The target is a MoaD family protein from Halobacteria.

Target sequence: MEIECVFFGPIQEATGTKATALTIEPGTTVAELITDLTAEYEGLEERLLTDSGEIRDSLVFTVNKRHIRHLEGEATELSDGDTVRITTSIQGG

Starting antibody Fv, numbered sequentially along each of VH and VL: VH: QVQLKESGPGLVAPSQSLSITCTVSGFSLTSYNGNWVRQPPEKGLEWLGMISRDGPESYNSALKSRLSITKDNSKSQVFLKMNSLQTDDTARYYCAMGSPFGVDYYWGQGTLVTVSA VL: NIMMTQSPSSLAVSAGEKVTMSCKSSQSLYNEGIDSDLLAWYQQKPGQSPKLLIYWAENPISGVPDRFTGSGSGTDFTLTINSVQTEDLAVYYCHQTATGQTFGGGTKLEIK

All structures and binding effects described here are predictions from computer-generated interfaces, not measurements.

Carrying VL p.Tyr55Trp/p.Ala98Val, the binder is predicted to form a far weaker interaction with the target than the starting design does. VL Tyr55, a framework residue, hydrogen-bonds to the backbone of target His67 and rests against His67 and His70, while Ala98 in CDR-L3 only grazes target Gln91. Tryptophan is bulkier and lacks the hydroxyl, so it may fit poorly, but the variant has no reliable pose to confirm this or separate the substitutions.

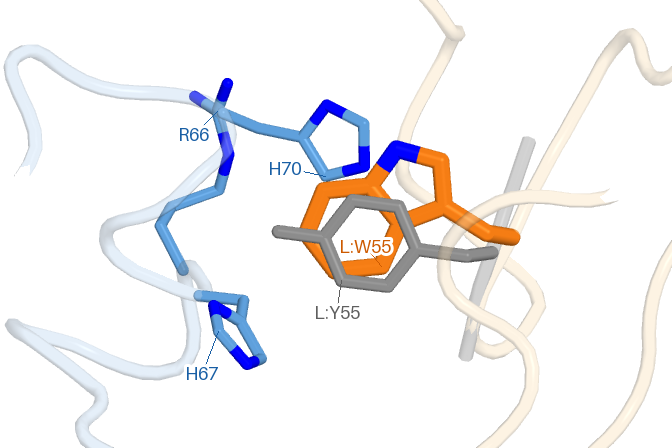
VL p.Tyr55Trp near target Arg66, His67 and His70, with the old side chain gray, the new one orange and target residues blue. These views use one predicted model apiece and draw its polar contacts as dashes; the text counts only contacts that most of the models share.

If we introduce VL p.Gly33Asp/p.Ser36Tyr, we see looser predicted binding. In CDR-L1, Tyr36 reaches further than serine, hydrogen-bonding to target Thr62 and lying against Lys65. However, VL Asp35 loses its salt bridge to that lysine, and VL Glu32 leaves target Phe8. Asp33 merely brushes Phe8, where glycine also skimmed target Arg85 and Thr87. The new contacts seem to cost more than they bring, and the starting design remains the running best.

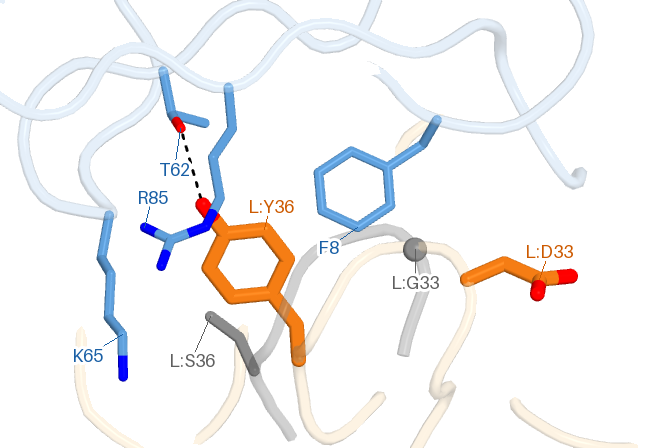
VL p.Gly33Asp/p.Ser36Tyr with target Phe8, Thr62, Lys65 and Arg85.

The VH p.Asp104Ala/VL p.Asn59Thr variant's predicted affinity probably sinks far below the running best. Before the change, Asp104 in CDR-H3 sits against target His70, and Asn59 in CDR-L2 hydrogen-bonds to the backbone of target Lys65. Alanine removes a charge, and threonine may be too short to keep that bond. With no dependable pose for the variant, either could be responsible.

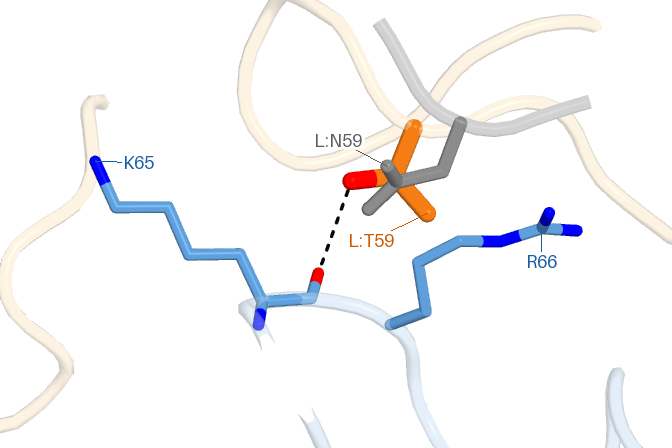
VL p.Asn59Thr beside target Lys65 and Arg66.

With VL p.Gly100Leu, binding to the target rises, per the model. Neither glycine nor leucine makes steady target contact at this CDR-L3 position, though VL Trp56 now leans on target His67. The contacts do not really explain the gain; leucine may act indirectly by restricting a flexible loop. It is carried forward into the new running best.

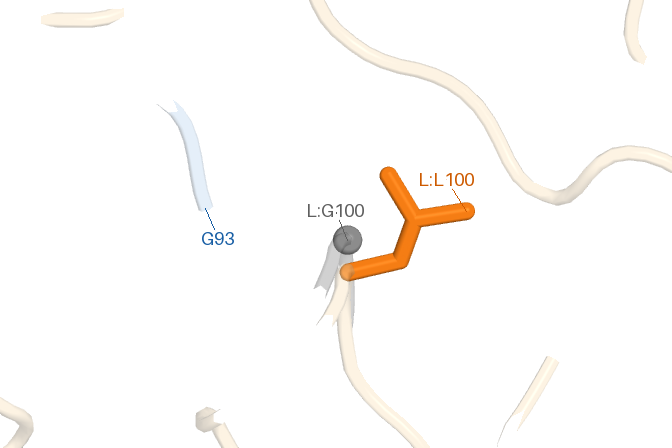
VL p.Gly100Leu with target Gly93.

Carrying VH p.Tyr32Leu/VL p.Tyr55Ile, the binder is expected to bind much worse than the running best. VH Tyr32 in CDR-H1 hydrogen-bonds to target Arg69, whereas leucine makes no lasting contact. VL Ile55 loses the bond to the target His67 backbone and only skims His70. CDR-H3 also gives up contacts with target Arg69 and His70. Purely hydrophobic side chains appear ill suited to this polar patch, although the two losses cannot be weighed separately.

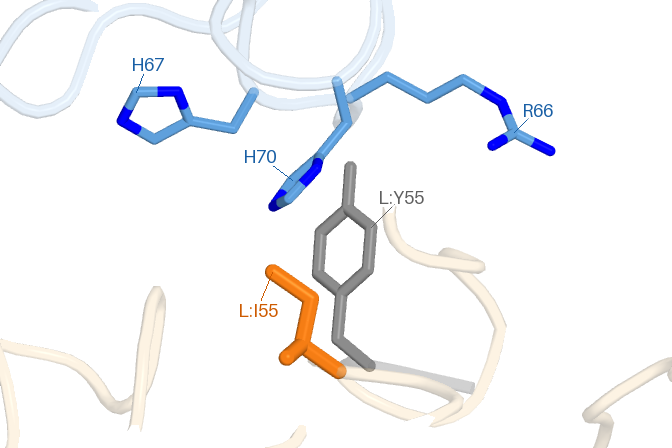
VL p.Tyr55Ile with target Arg66, His67 and His70.

Applied to the running best, VH p.Pro100Gly/VL p.Asn31Pro strongly disfavors predicted binding. VH Pro100 in CDR-H3 rests on target Ser89, while glycine only brushes Gly92 and Gly93 at the end of the target's tail. In CDR-L1, Pro31 loses asparagine's faint touch on target Ile90. Contacts reshuffle elsewhere, with VH Asp104 losing a hydrogen bond to target His70. Glycine frees a backbone and proline constrains it, so either loop may have changed shape.

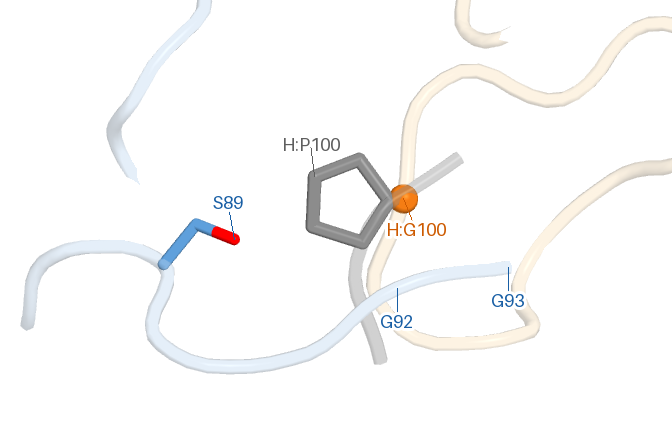
VH p.Pro100Gly with target Ser89, Gly92 and Gly93.

With VH p.Ser99Thr/p.Val103Tyr in CDR-H3, the modelled interaction is stronger than that of the running best. Val103 already lies against target His67 and Arg69, with its backbone hydrogen-bonded to His70. Tyrosine keeps all this and adds a hydrogen bond to His67, as suits a ring with a polar tip. Position 99 merely trades a light touch on target Arg69 for one on Gly92 and Gly93. Tyrosine is the likelier contributor, but it is not tested alone, and both substitutions are carried forward.

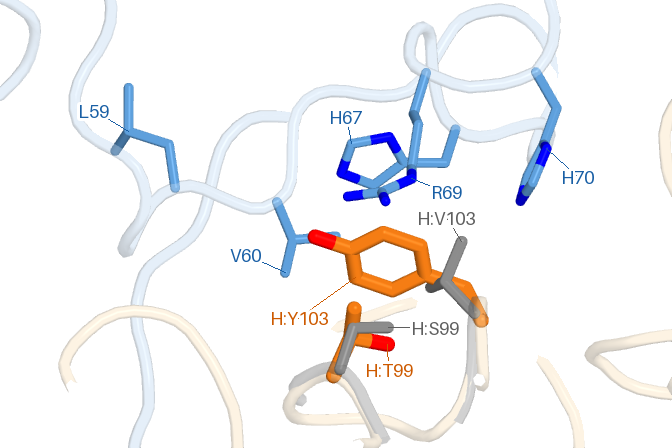
VH p.Ser99Thr/p.Val103Tyr with target Leu59, Val60, His67, Arg69 and His70.

Introduce VH p.Asp104Gly, and we see much looser binding in the model. In the running best, Asp104 now forms a salt bridge with target Arg69 and nestles against Arg69 and His70. Glycine has no steady contact, and neighboring VH Tyr103 loses its hydrogen bond to target His67. This lone substitution shows that the aspartate matters to the prediction, probably by pairing with the arginine and positioning the loop. The earlier alanine variant fits that reading.

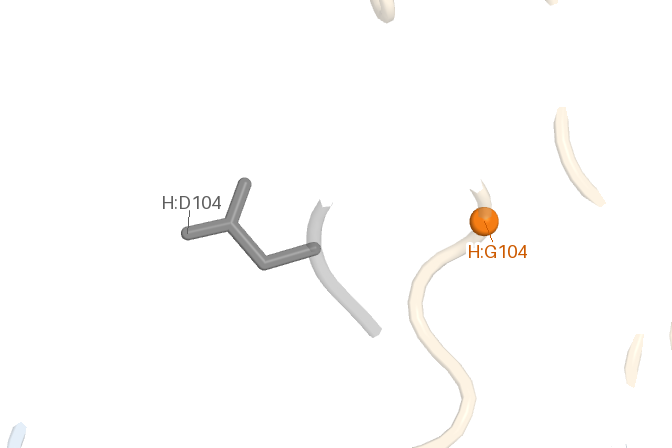
VH p.Asp104Gly, with the old binder overlaid on the new pose and no target residue near enough to draw.

The computed affinity of VH p.Ser31Tyr/p.Tyr106Asp probably falls far below the running best. Ser31 in CDR-H1 hydrogen-bonds to target Asp57, whereas tyrosine only lies against it. Tyr106 in CDR-H3 hydrogen-bonds to target Arg69, but aspartate finds no steady partner. VH Tyr32 and Tyr103 lose their bonds to target Arg69 and His67 as well. An acid near an arginine sounds attractive, yet this one may simply be too short to reach.

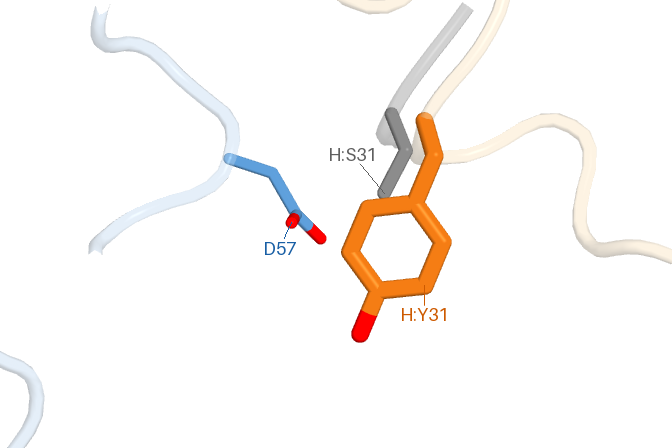
VH p.Ser31Tyr beside target Asp57.

With VH p.Pro56Thr/VL p.Gly33Ser, binding holds about steady, per the model. VH position 56 in CDR-H2 has no lasting target contact with either residue, and VL Ser33 skims target Phe8, Arg85 and Thr87 just as glycine does. VH Arg53 swaps its hydrogen bond from the target Asp57 backbone to Ser89. These look like tolerated changes at the margins, and neither is kept from this round.

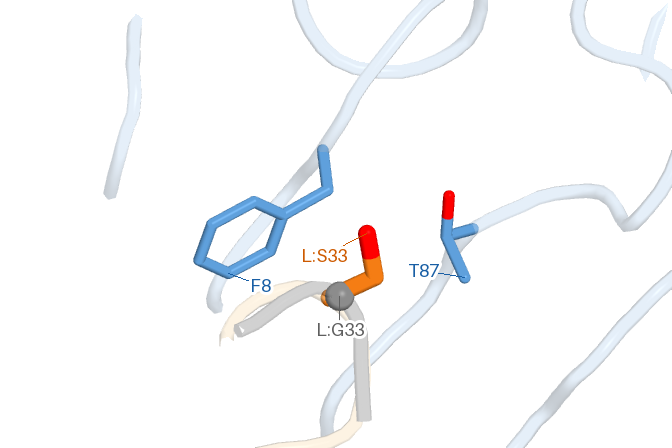
VL p.Gly33Ser with target Phe8 and Thr87.

Carrying VL p.Tyr55Ala/p.Ala98His, the binder is predicted to bind far worse than the running best. His98 preserves the bond that the Ala98 backbone now makes to target Gln91. Ala55, however, loses both the bond to the target His67 backbone and the contact with His70, from which VH Asp104 also withdraws. Tryptophan, isoleucine and alanine at VL 55 have all accompanied large predicted losses. Each had a companion substitution, but together they suggest a need for tyrosine's ring and hydroxyl.

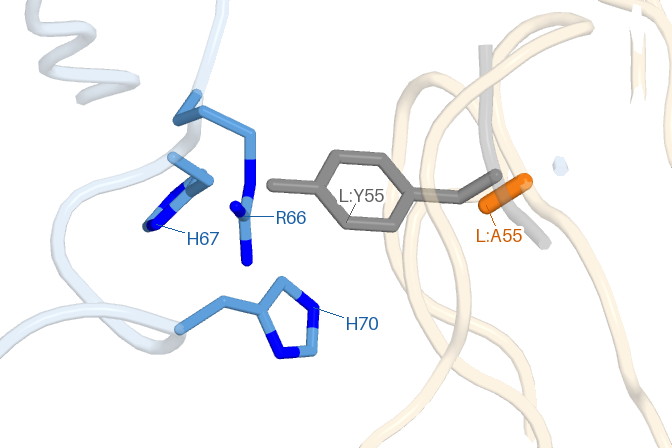
VL p.Tyr55Ala with target Arg66, His67 and His70.

Applied to the running best, VL p.Thr97Ser is roughly neutral for predicted binding. Thr97 in CDR-L3 touches target Gly93 and bonds through its backbone to Gln91, while serine, a methyl group smaller, holds neither contact steadily. These contacts apparently contribute little, and threonine stays.

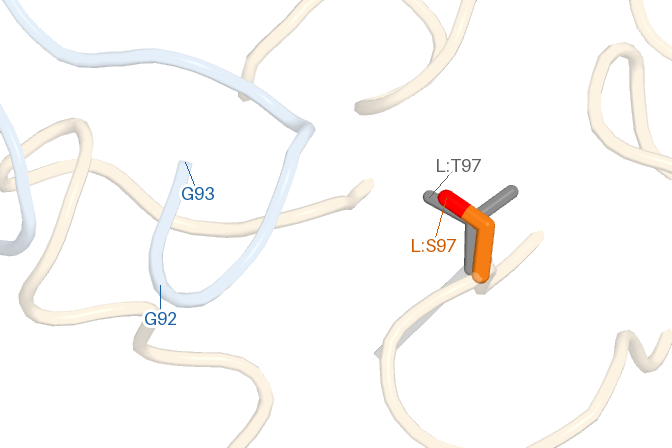
VL p.Thr97Ser with target Gly92 and Gly93.

With VL p.Gly33Ser/p.Asp35Tyr, the modelled interaction about matches that of the running best. Tyr35 lies along target Lys65 and Arg85 as aspartate does, but cannot form its salt bridges. VL Glu58 picks up a salt bridge to Lys65, and Ser33 settles against target Phe8 as VL Glu32 leaves it. Such compensation may explain why the charge at VL 35 seems dispensable here. The running best is unchanged.

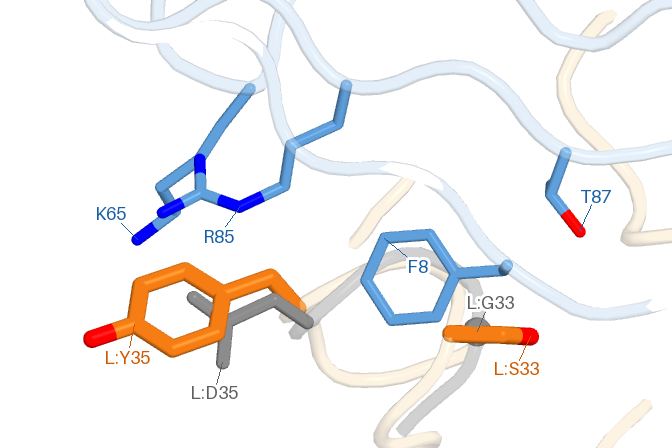
VL p.Gly33Ser/p.Asp35Tyr with target Phe8, Lys65, Arg85 and Thr87.

If we introduce VH p.Phe101Met/VL p.Gly33Ser, we see tighter predicted binding. Met101 in CDR-H3 gives up phenylalanine's contact with target Val60, but keeps those with Ser89 and Gln91 and the backbone-to-backbone hydrogen bond with Gly92. Its flexible chain may follow the target's tail more comfortably. VL Ser33 now sits firmly against target Phe8 and Thr87, which glycine only grazes. Ser33 has also appeared in pairs that made little difference, hinting at a role for methionine without isolating it. Both join the running best.

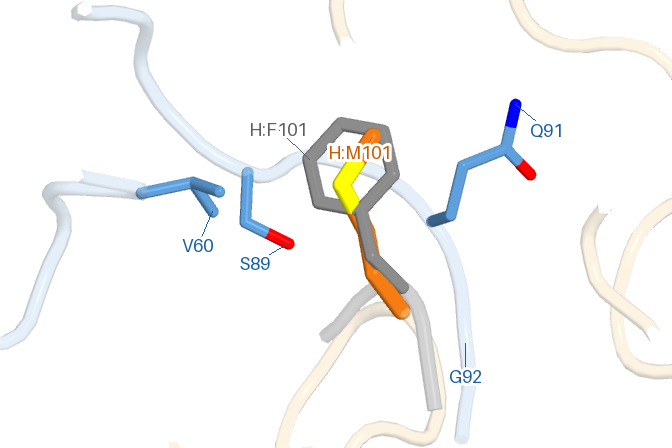
VH p.Phe101Met with target Val60, Ser89, Gln91 and Gly92.

The VL p.Ser36Phe variant's expected affinity probably sinks far below the running best. Phenylalanine presses on target Lys65, which serine hardly reaches. Meanwhile, VL Glu32 and Ser33 both leave target Phe8, and Glu32 loses a salt bridge to Lys18. The earlier variant with tyrosine here also pulled Glu32 off Phe8, so a large ring at this position probably displaces CDR-L1.

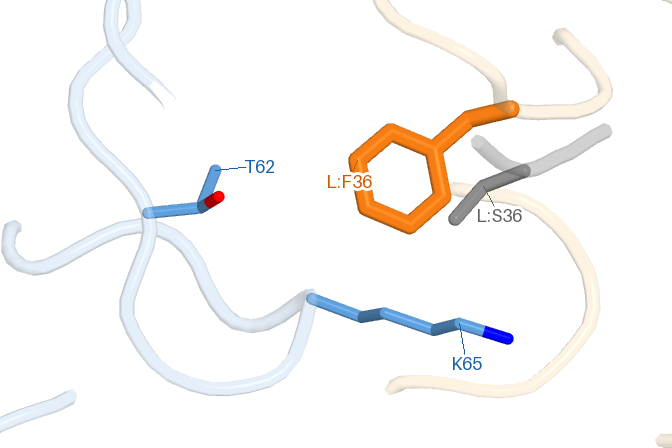
VL p.Ser36Phe with target Thr62 and Lys65.

With VH p.Gly102Ser, binding drops sharply, per the model. Gly102 in CDR-H3 lightly touches target Gly92 and Gly93, while serine brushes Ile90 instead. Further away, VH Tyr32 stops resting on target Arg69, and VL Trp56 leaves target His67. The local contacts seem too slight to explain the drop, so the loop may need glycine's backbone freedom or small size. Glycine stays.

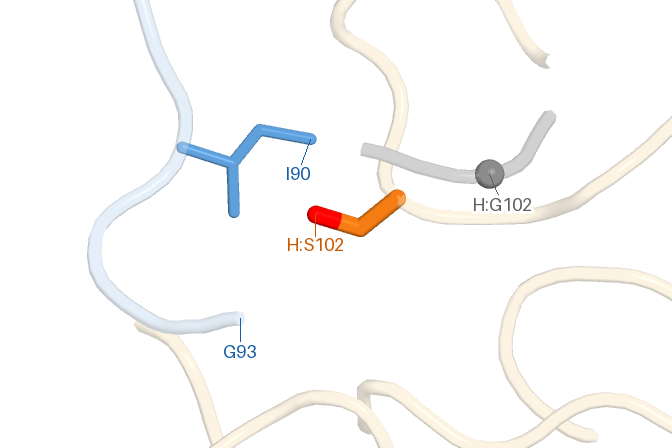
VH p.Gly102Ser with target Ile90 and Gly93.

The best design overall carries VH p.Ser99Thr/p.Phe101Met/p.Val103Tyr and VL p.Gly33Ser/p.Gly100Leu. It is predicted to bind far better than the starting design, and its interface is modelled with confidence.

Final sequence: VH: QVQLKESGPGLVAPSQSLSITCTVSGFSLTSYNGNWVRQPPEKGLEWLGMISRDGPESYNSALKSRLSITKDNSKSQVFLKMNSLQTDDTARYYCAMGTPMGYDYYWGQGTLVTVSA VL: NIMMTQSPSSLAVSAGEKVTMSCKSSQSLYNESIDSDLLAWYQQKPGQSPKLLIYWAENPISGVPDRFTGSGSGTDFTLTINSVQTEDLAVYYCHQTATLQTFGGGTKLEIK

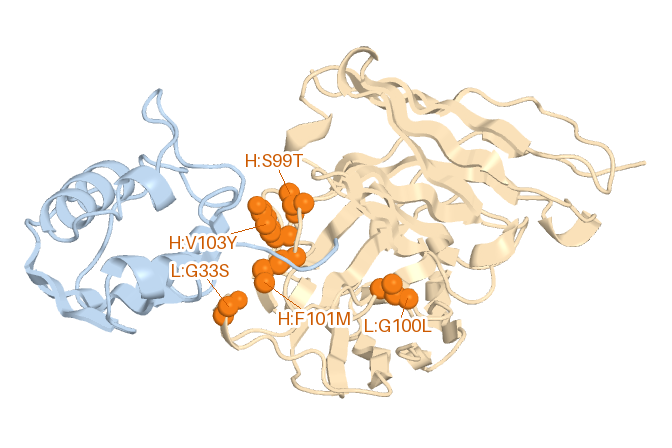
The whole final complex, with the target pale blue, the binder pale orange and side chains that differ from the start shown as orange spheres.

The predictions favor a binder that surrounds the target's His67, Arg69 and His70 loop with polar aromatic side chains and a well-placed acid: tyrosines at VH 32, 103 and 106 and VL 55, and aspartate at VH 104. Of these, only the aspartate's importance is shown by a lone substitution. Nearby, VH Ser31 hydrogen-bonds to target Asp57, VL Asn59 bonds to the target Lys65 backbone, and VL Trp56 covers target Val60, Thr62 and His67.

Along the target's tail, from Ser89 to Gly93, the predictions favor flexible methionine at VH 101, flanked by Pro100 and Gly102, with VL Leu100 apparently helping indirectly. Near target Phe8 and Lys65, they favor small serines at VL 33 and 36, while VL 35 can accept aspartate or tyrosine. They argue against large rings at VL 36, removing the acid at VH 104, adding a side chain at VH 102, and replacing the tyrosines that hydrogen-bond to the target's histidine and arginine loop.